Engineer: How does a nanobody grip a site where acidic and hydrophobic side chains sit together on strands, beside a loop carrying a lysine? The target is a DUF1659 domain-containing protein from Anaerovibrio lipolyticus.

Target sequence: MVNRTVVSSALKFGFETEEEKNGQPVIETKTISNMNGLASDEDFQAVAGEIAPLYNKIPDIVYRVDTVALEAA

Starting nanobody: QVQLVESGGGSAQPGGSLRLSCAVSGSISSVEFLGWFRQAPGKQRELVARIIDATGSTNYADSVKGRFTISRDNGWNTVYLQSNSLKPEDSAVYYCNVIGTDEDDGIMLSYWGQGTQVTVSS

The predicted pose of the binder on its target:
């Protein structure tokens, strides 16, 4: 048996930028650390909706990033 | 150098079908998302369908659910959009998009094709 424990969570955004390489937009990421790992994905999405406007861009990608410890039984 | 080339666009009657193809050439170190976007005149570009590379999971715009199917051949070299039950409001330029990491320097890029026109008669 294997137990899973979320030891940290973050919200990460990916944005297309004005910067290009060979005519293709560069994606930059912004990370909000120390999210509640027990919160639902719906709560993460709601928080993303509150924070993203502060960057004056609509993010192309929204990630939830969990770090999970595994423990064998 | 990475290139995305769309094909399969054209004219259709309402209720008809088109199959769009996107050939991906060049080297991408890792691919996260494969997808199709579309843009009608005077409108913002919108997501049509997307595949998550690692899992194969798909996501569709509500306006196309049940009518369009995104798929791929052996990874990301070719991406398809099977577009059934076409409506005049599906008329747009359709763009292939890949989000992934450039092999040369590890920079994350949004790779776009040139677009292919789909026109559904009213």
């Amino acid at each position: 048996m294997v137990n899973r424990t979320v030891v940290s969570s973050a919200l990460k955004f990916g944005f297309e930028t004005e910067e290009e390489k060979n005519g293709q937009p560069v994606i930059e990421t912004k990370t909000i650390s120390n999210m509640n790992g027990l919160a639902s994905d719906e709560d993460f999405q709601a928080v993303a909706g509150e924070i993203a406007p502060l960057y004056n861009k609509i993010p192309d990608i929204v990630y939830r990033v969990d770090t999970v410890a595994l423990e064998a039984a | 150098q990475v290139q995305l080339v769309e094909s399969g666009g054209g004219s259709a009657q309402p209720g008809g079908s088109l199959r769009l193809s996107c050939a991906v050439s060049g080297s991408i170190s890792s691919v996260e998302f494969l997808g199709w976007f579309r843009q009608a005149p005077g409108k913002q570009r919108e997501l049509v369908a997307r595949i998550i590379d690692a899992t194969g999971s798909t996501n569709y715009a509500d306006s196309v659910k049940g009518r369009f199917t995104i798929s791929r051949d052996n990874g990301w070299n070719t991406v398809y959009l099977q577009s059934n039950s076409l409506k005049p409001e599906d008329s747009a330029v359709y763009y292939c998009n890949v989000i992934g990491t450039d092999e040369d320097d590890g920079i994350m890029l949004s790779y776009w094709g040139q677009g292919t026109q789909v026109t559904v008669s009213s």

Analyst: It has to suit both charges while covering the nonpolar surface. All structures and binding effects here are predictions from modelled interfaces, not measurements. Numbering runs sequentially along each chain, with no antibody scheme.

Engineer: The first round is D105->Q/S110->N/Y111->H, in the binder's CDR3. What do those residues touch, and what happens?

Analyst: D105 forms a salt bridge with target K21, and Y111 rests on target Q24. S110 hydrogen-bonds to target E16, touches I27 and pairs its backbone with that of P25. The set is predicted to weaken binding, so the start remains the running best. No reliable pose emerges. Losing the salt bridge may matter, but no substitution is isolated.

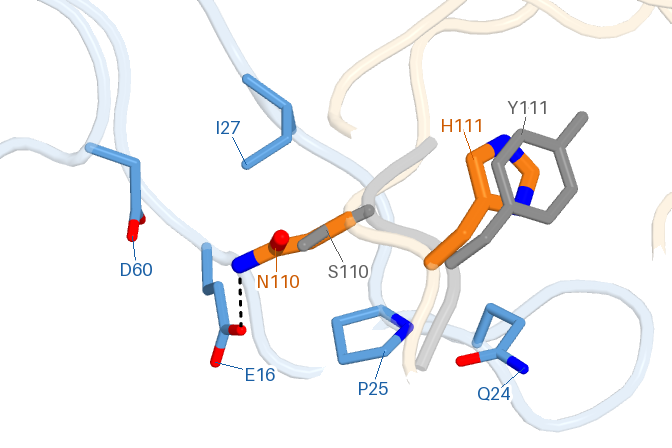
S110->N/Y111->H near target E16, Q24 and D60, with old side chains gray, new ones orange and target residues blue. Only one of the repeated predictions is pictured each time, with dashes for its possible hydrogen bonds; the text follows the consensus of the predictions, so the two can differ.

Engineer: What about D102->Y/I107->M/L109->W? On the target loop, K21 pairs with binder D102, V26 touches binder I107, and both meet binder L109.

Analyst: It is a large predicted loss. The variant cannot be placed with confidence, though lost charge pairing and added bulk against the loop are plausible causes.

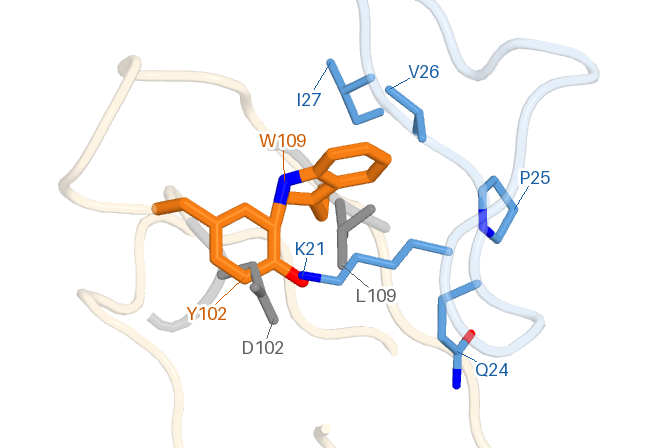
L109->W/D102->Y overlaid on the earlier pose, near target K21 and V26.

Engineer: And L109->W/S110->R, changing the residues that face target K21 and V26, and target E16 and I27?

Analyst: That is predicted to diminish binding sharply. There is no dependable geometry to inspect. Arginine could in principle pair with E16, but either new side chain may be too large here.

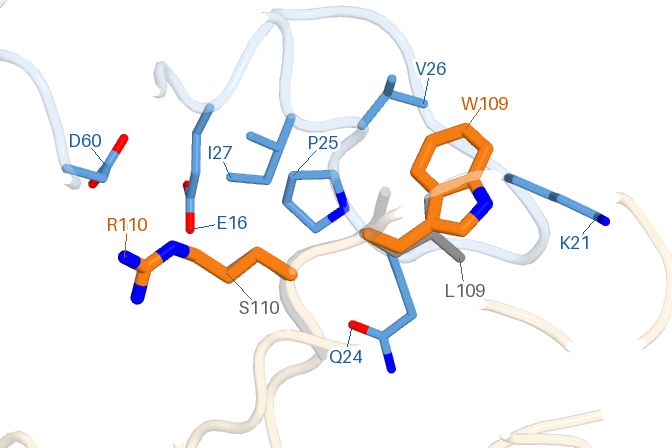
S110->R/L109->W on the earlier pose, with target E16, K21 and V26.

Engineer: Next is D104->E/M108->L. D104 only grazes target K21, while M108 lies against target I27 and shares a backbone hydrogen bond with it.

Analyst: This pair is predicted to strengthen binding and becomes the running best. E104 forms a salt bridge with K21, and L108 keeps methionine's contacts. Glutamate's extra carbon probably supplies the reach, though leucine may contribute too.

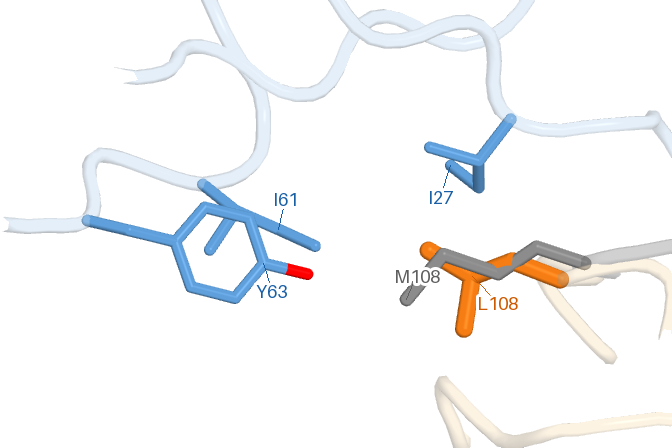
M108->L beside target I27, I61 and Y63.

Engineer: From there, what of E32->D/D105->E/L108->R? E32, in CDR1, hydrogen-bonds to target Y63, D105 pairs with target K21, and L108 covers target I27.

Analyst: The combination is predicted to be harmful and is dropped. D32 keeps the hydrogen bond and adds packing against Y63, while E105 keeps the salt bridge but loses its packing. R108 still holds I27, yet brings positive charge close to target K12, so repulsion is a likely contributor.

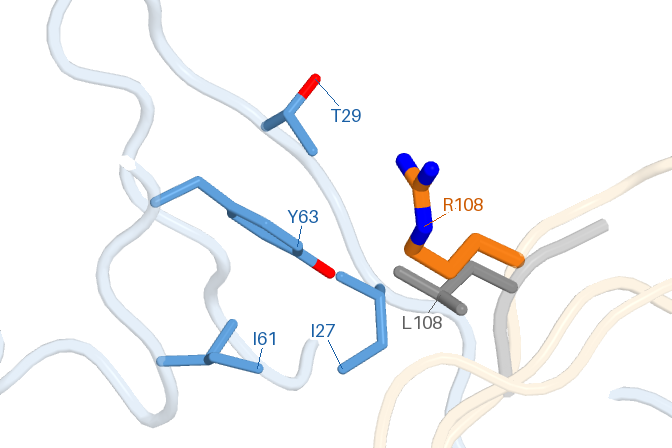
L108->R among target I27, T29, I61 and Y63.

Engineer: How does L109->H/S110->R fare? The leucine sits against target K21 and V26, and the serine bonds to target E16.

Analyst: It is predicted to weaken binding greatly. No trustworthy pose results, even without tryptophan. Histidine may be a poor substitute for an aliphatic contact, arginine may crowd the site, or both.

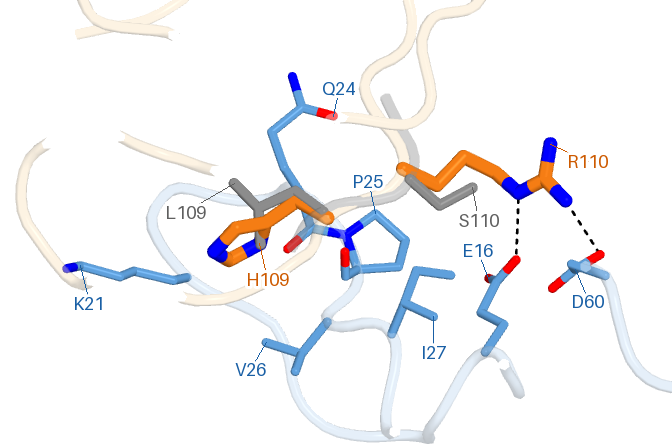
S110->R/L109->H near target E16, K21 and V26.

Engineer: Consider F33->L/L108->F/L109->A. F33, in CDR1, touches target I61, and the leucines cover target I27, K21 and V26.

Analyst: The predicted loss is large. The new contacts are uncertain, but alanine would cover less of the loop, and the other substitutions reshape the packing against the strands.

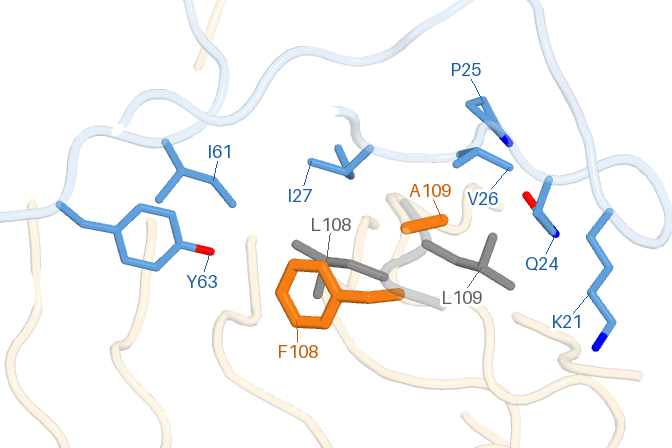
L108->F/L109->A superimposed on the earlier pose, by target K21, V26 and I27.

Engineer: What happens with D102->Y/L109->P, where both old residues contact target K21 and the leucine also meets V26?

Analyst: They are predicted to be very harmful, and the complex has no settled arrangement. Tyrosine removes a charge partner for K21, and proline may distort the backbone between binder residues 108 and 110, which both bond to the target's main chain.

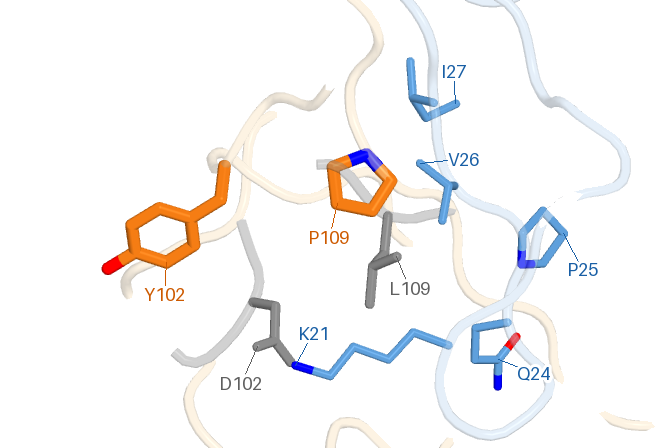
L109->P/D102->Y placed on the earlier pose, beside target K21 and V26.

Engineer: Then I107->L/L108->Q/S110->P? I107 now just brushes target V26, L108 lies on target I27, and S110 bonds to target E16 and P25.

Analyst: This round is predicted to diminish binding steeply. Its pose is unresolved, but proline has neither serine's hydroxyl nor a backbone NH, so it could disrupt those bonds. Glutamine also offers I27 a more polar neighbor.

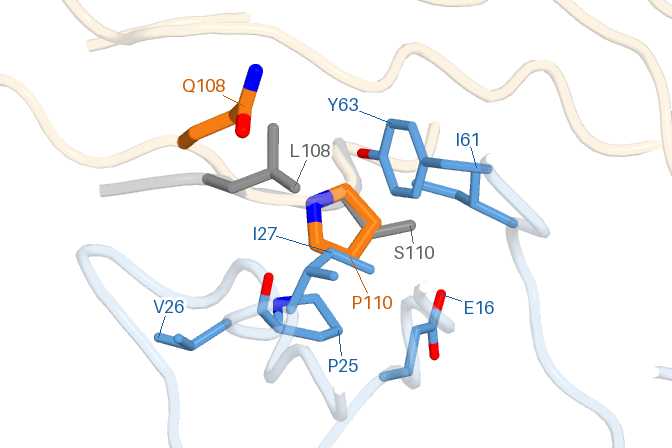
S110->P/L108->Q on the earlier pose, with target E16, P25 and I27.

Engineer: What about L108->F/S110->R/Y111->T, at positions touching target I27, E16 and Q24 respectively?

Analyst: A heavy predicted loss, with no credible placement. Every variant carrying R110 fares this way, which suggests it fits poorly, although it never appears alone.

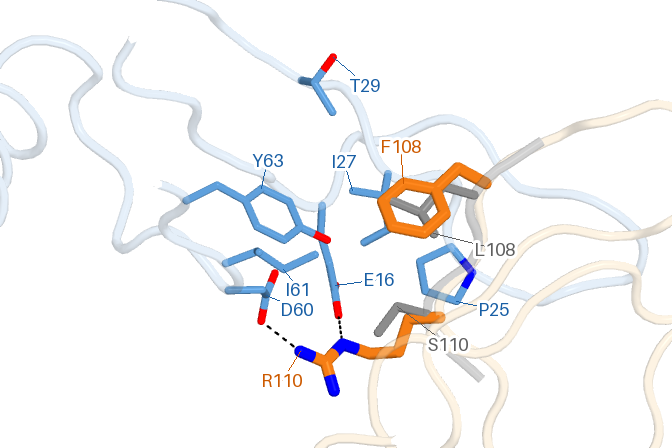
S110->R/L108->F near target E16, I27 and D60.

Engineer: Now S30->R/I52->V/L109->I. S30 in CDR1 and I52 in CDR2 make no consistent target contact, and L109 still meets target K21 and V26.

Analyst: These are predicted to boost binding, and all are carried forward. I109 lies against target Q24 and V26, while R30 and V52 still lack a steady partner. Elsewhere, binder R45 loses its salt bridge to target E16. Isoleucine may fit the loop better by branching differently at the same size, but indirect effects of the other substitutions remain possible.

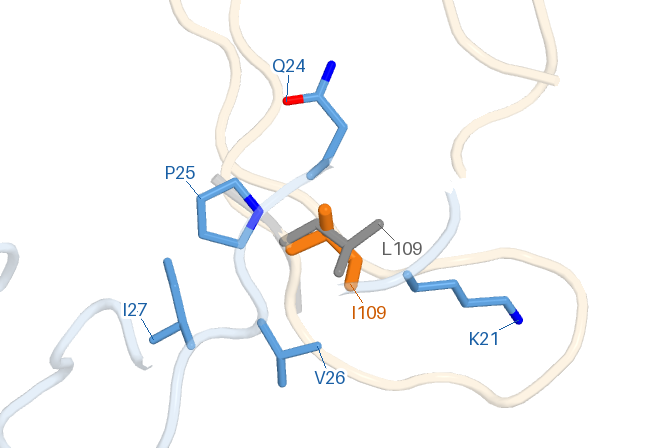
L109->I beside target K21, Q24 and V26.

Engineer: And E32->D/F33->Q/S110->N? E32 bonds to target Y63, F33 leans on target I61, and S110 engages target E16, P25 and I27.

Analyst: That is a predicted gain and the new running best. N110 retains serine's contacts and adds a hydrogen bond to target D60. D32 both bonds to and presses against Y63, and Q33 still touches I61. Binder I99 gains contact with D60, while binder W112 loses packing against E16.

Asparagine's amide plausibly helps by spanning the target's two acids. However, N110 and D32 each appeared in an earlier predicted loss, so the accompanying substitutions matter and neither earns sole credit.

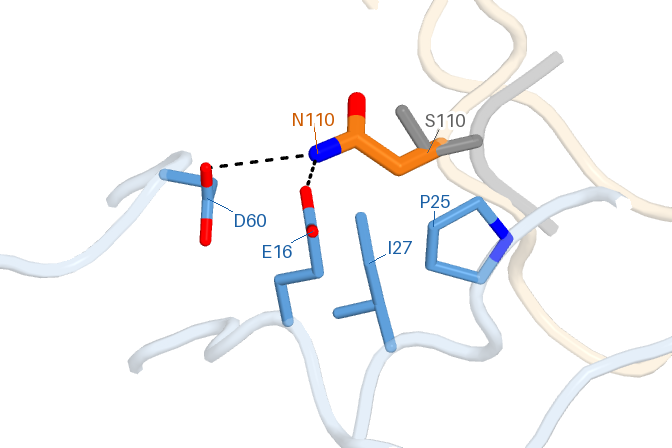
S110->N with target E16, P25, I27 and D60.

Engineer: On that design, what does Q33->L/Y111->Q do? The old residues contact target I61 and Q24 respectively.

Analyst: It is predicted to weaken binding severely. Without a reliable pose, contacts cannot explain why. Both replacements of Y111 occur in predicted losses, but so do both appearances of L33, leaving either suspect.

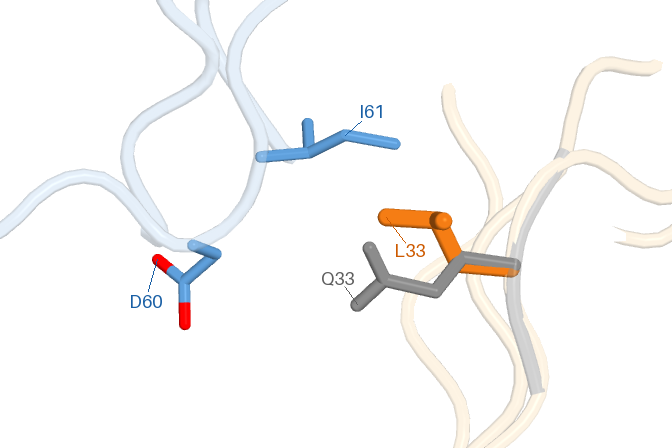
Q33->L overlaid on the earlier pose, near target D60 and I61.

Engineer: Take D32->Y/R50->Y/D105->F. D32 bonds to target Y63, R50 in CDR2 skims target D60, and D105 pairs with target K21.

Analyst: A major loss is predicted, and the binding mode is unclear. Exchanging charged side chains for aromatic rings gives up the salt bridge and may also crowd the interface.

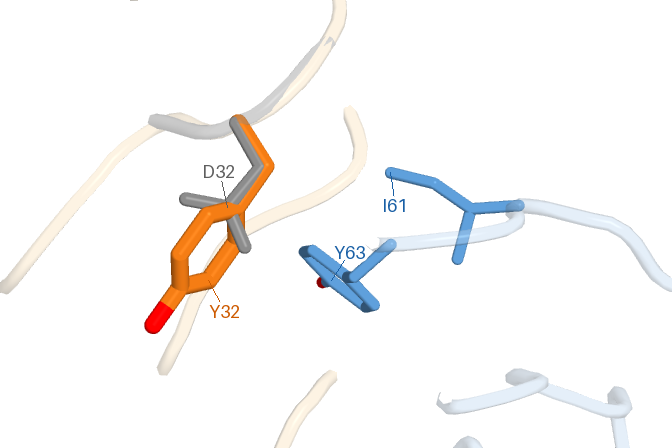
D32->Y on the earlier pose, beside target I61 and Y63.

Engineer: What if it is D32->Y/D105->S, changing the same partners of target Y63 and K21 while leaving R50?

Analyst: That too is predicted to be very harmful, with no convincing pose. Such a loss therefore needs neither Y50 nor F105. Bulk at binder position 32, missing charge at 105, or both could account for it.

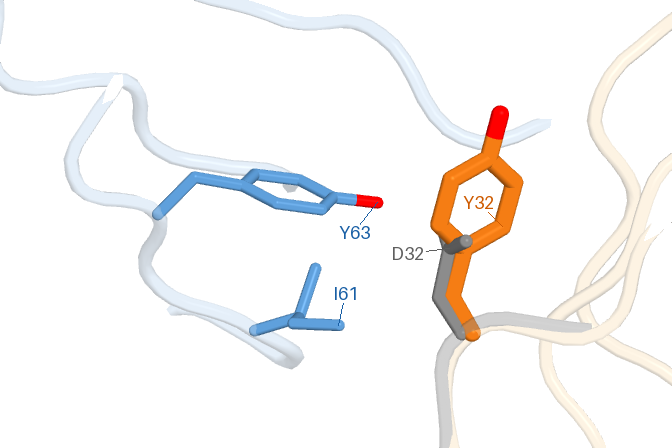
D32->Y superimposed on the earlier pose, with target I61 and Y63.

Engineer: How about I99->D/L108->V? In CDR3, I99 nestles against target I27, D60 and I61, and L108 against target I27 and Y63.

Analyst: The pair is predicted to diminish binding greatly. Its contacts cannot be assigned, but aspartate would put negative charge beside D60 on a largely hydrophobic patch, and valine may be too short to replace leucine.

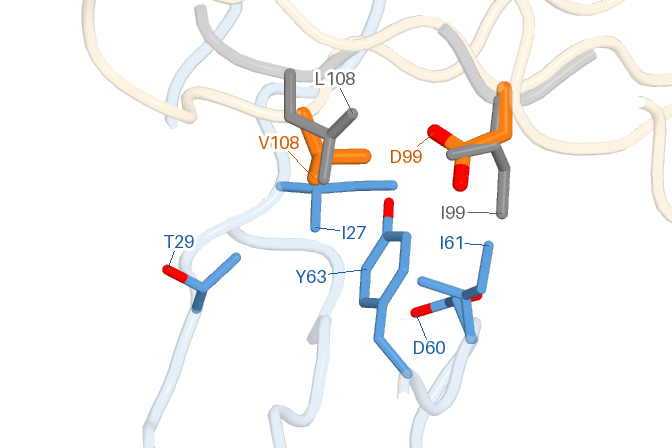
L108->V/I99->D on the earlier pose, among target I27, D60, I61 and Y63.

Engineer: Which design is best overall?

Analyst: The one carrying S30->R/E32->D/F33->Q/I52->V/D104->E/M108->L/L109->I/S110->N. It is a large predicted gain over the start, with a moderately confident interface.

Final sequence: QVQLVESGGGSAQPGGSLRLSCAVSGSISRVDQLGWFRQAPGKQRELVARIVDATGSTNYADSVKGRFTISRDNGWNTVYLQSNSLKPEDSAVYYCNVIGTDEEDGILINYWGQGTQVTVSS

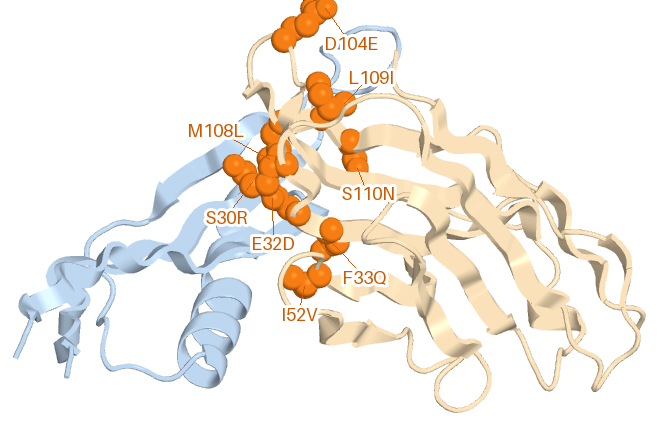
The whole final complex, with the target pale blue, the binder pale orange and side chains that differ from the start as orange spheres.

Engineer: So what does this target want from a binder?

Analyst: The predictions favor an interface carried mainly by CDR3, with binder positions 108 and 110 bonding to the backbone of target I27 and P25. Acids at binder 102, 104 and 105 surround target K21. Medium aliphatic side chains suit the nonpolar surface, with binder I99 and L108 on the strands and I107 and I109 on the loop. A compact polar residue at 110 serves target E16, and asparagine also reaches D60. Around this core, binder D32 and Q33 meet target Y63 and I61, while binder Y111 and framework residues Q1 and W112 hold the loop.

The predictions argue against arginine at binder 108 or 110, proline at 109 or 110, bulky, tiny or polar residues at 109, an acid at 99, tyrosine at 32, leucine at 33, and replacing Y111 or removing the acids facing target K21. Because the substitutions always come in groups, each of these preferences is an inference.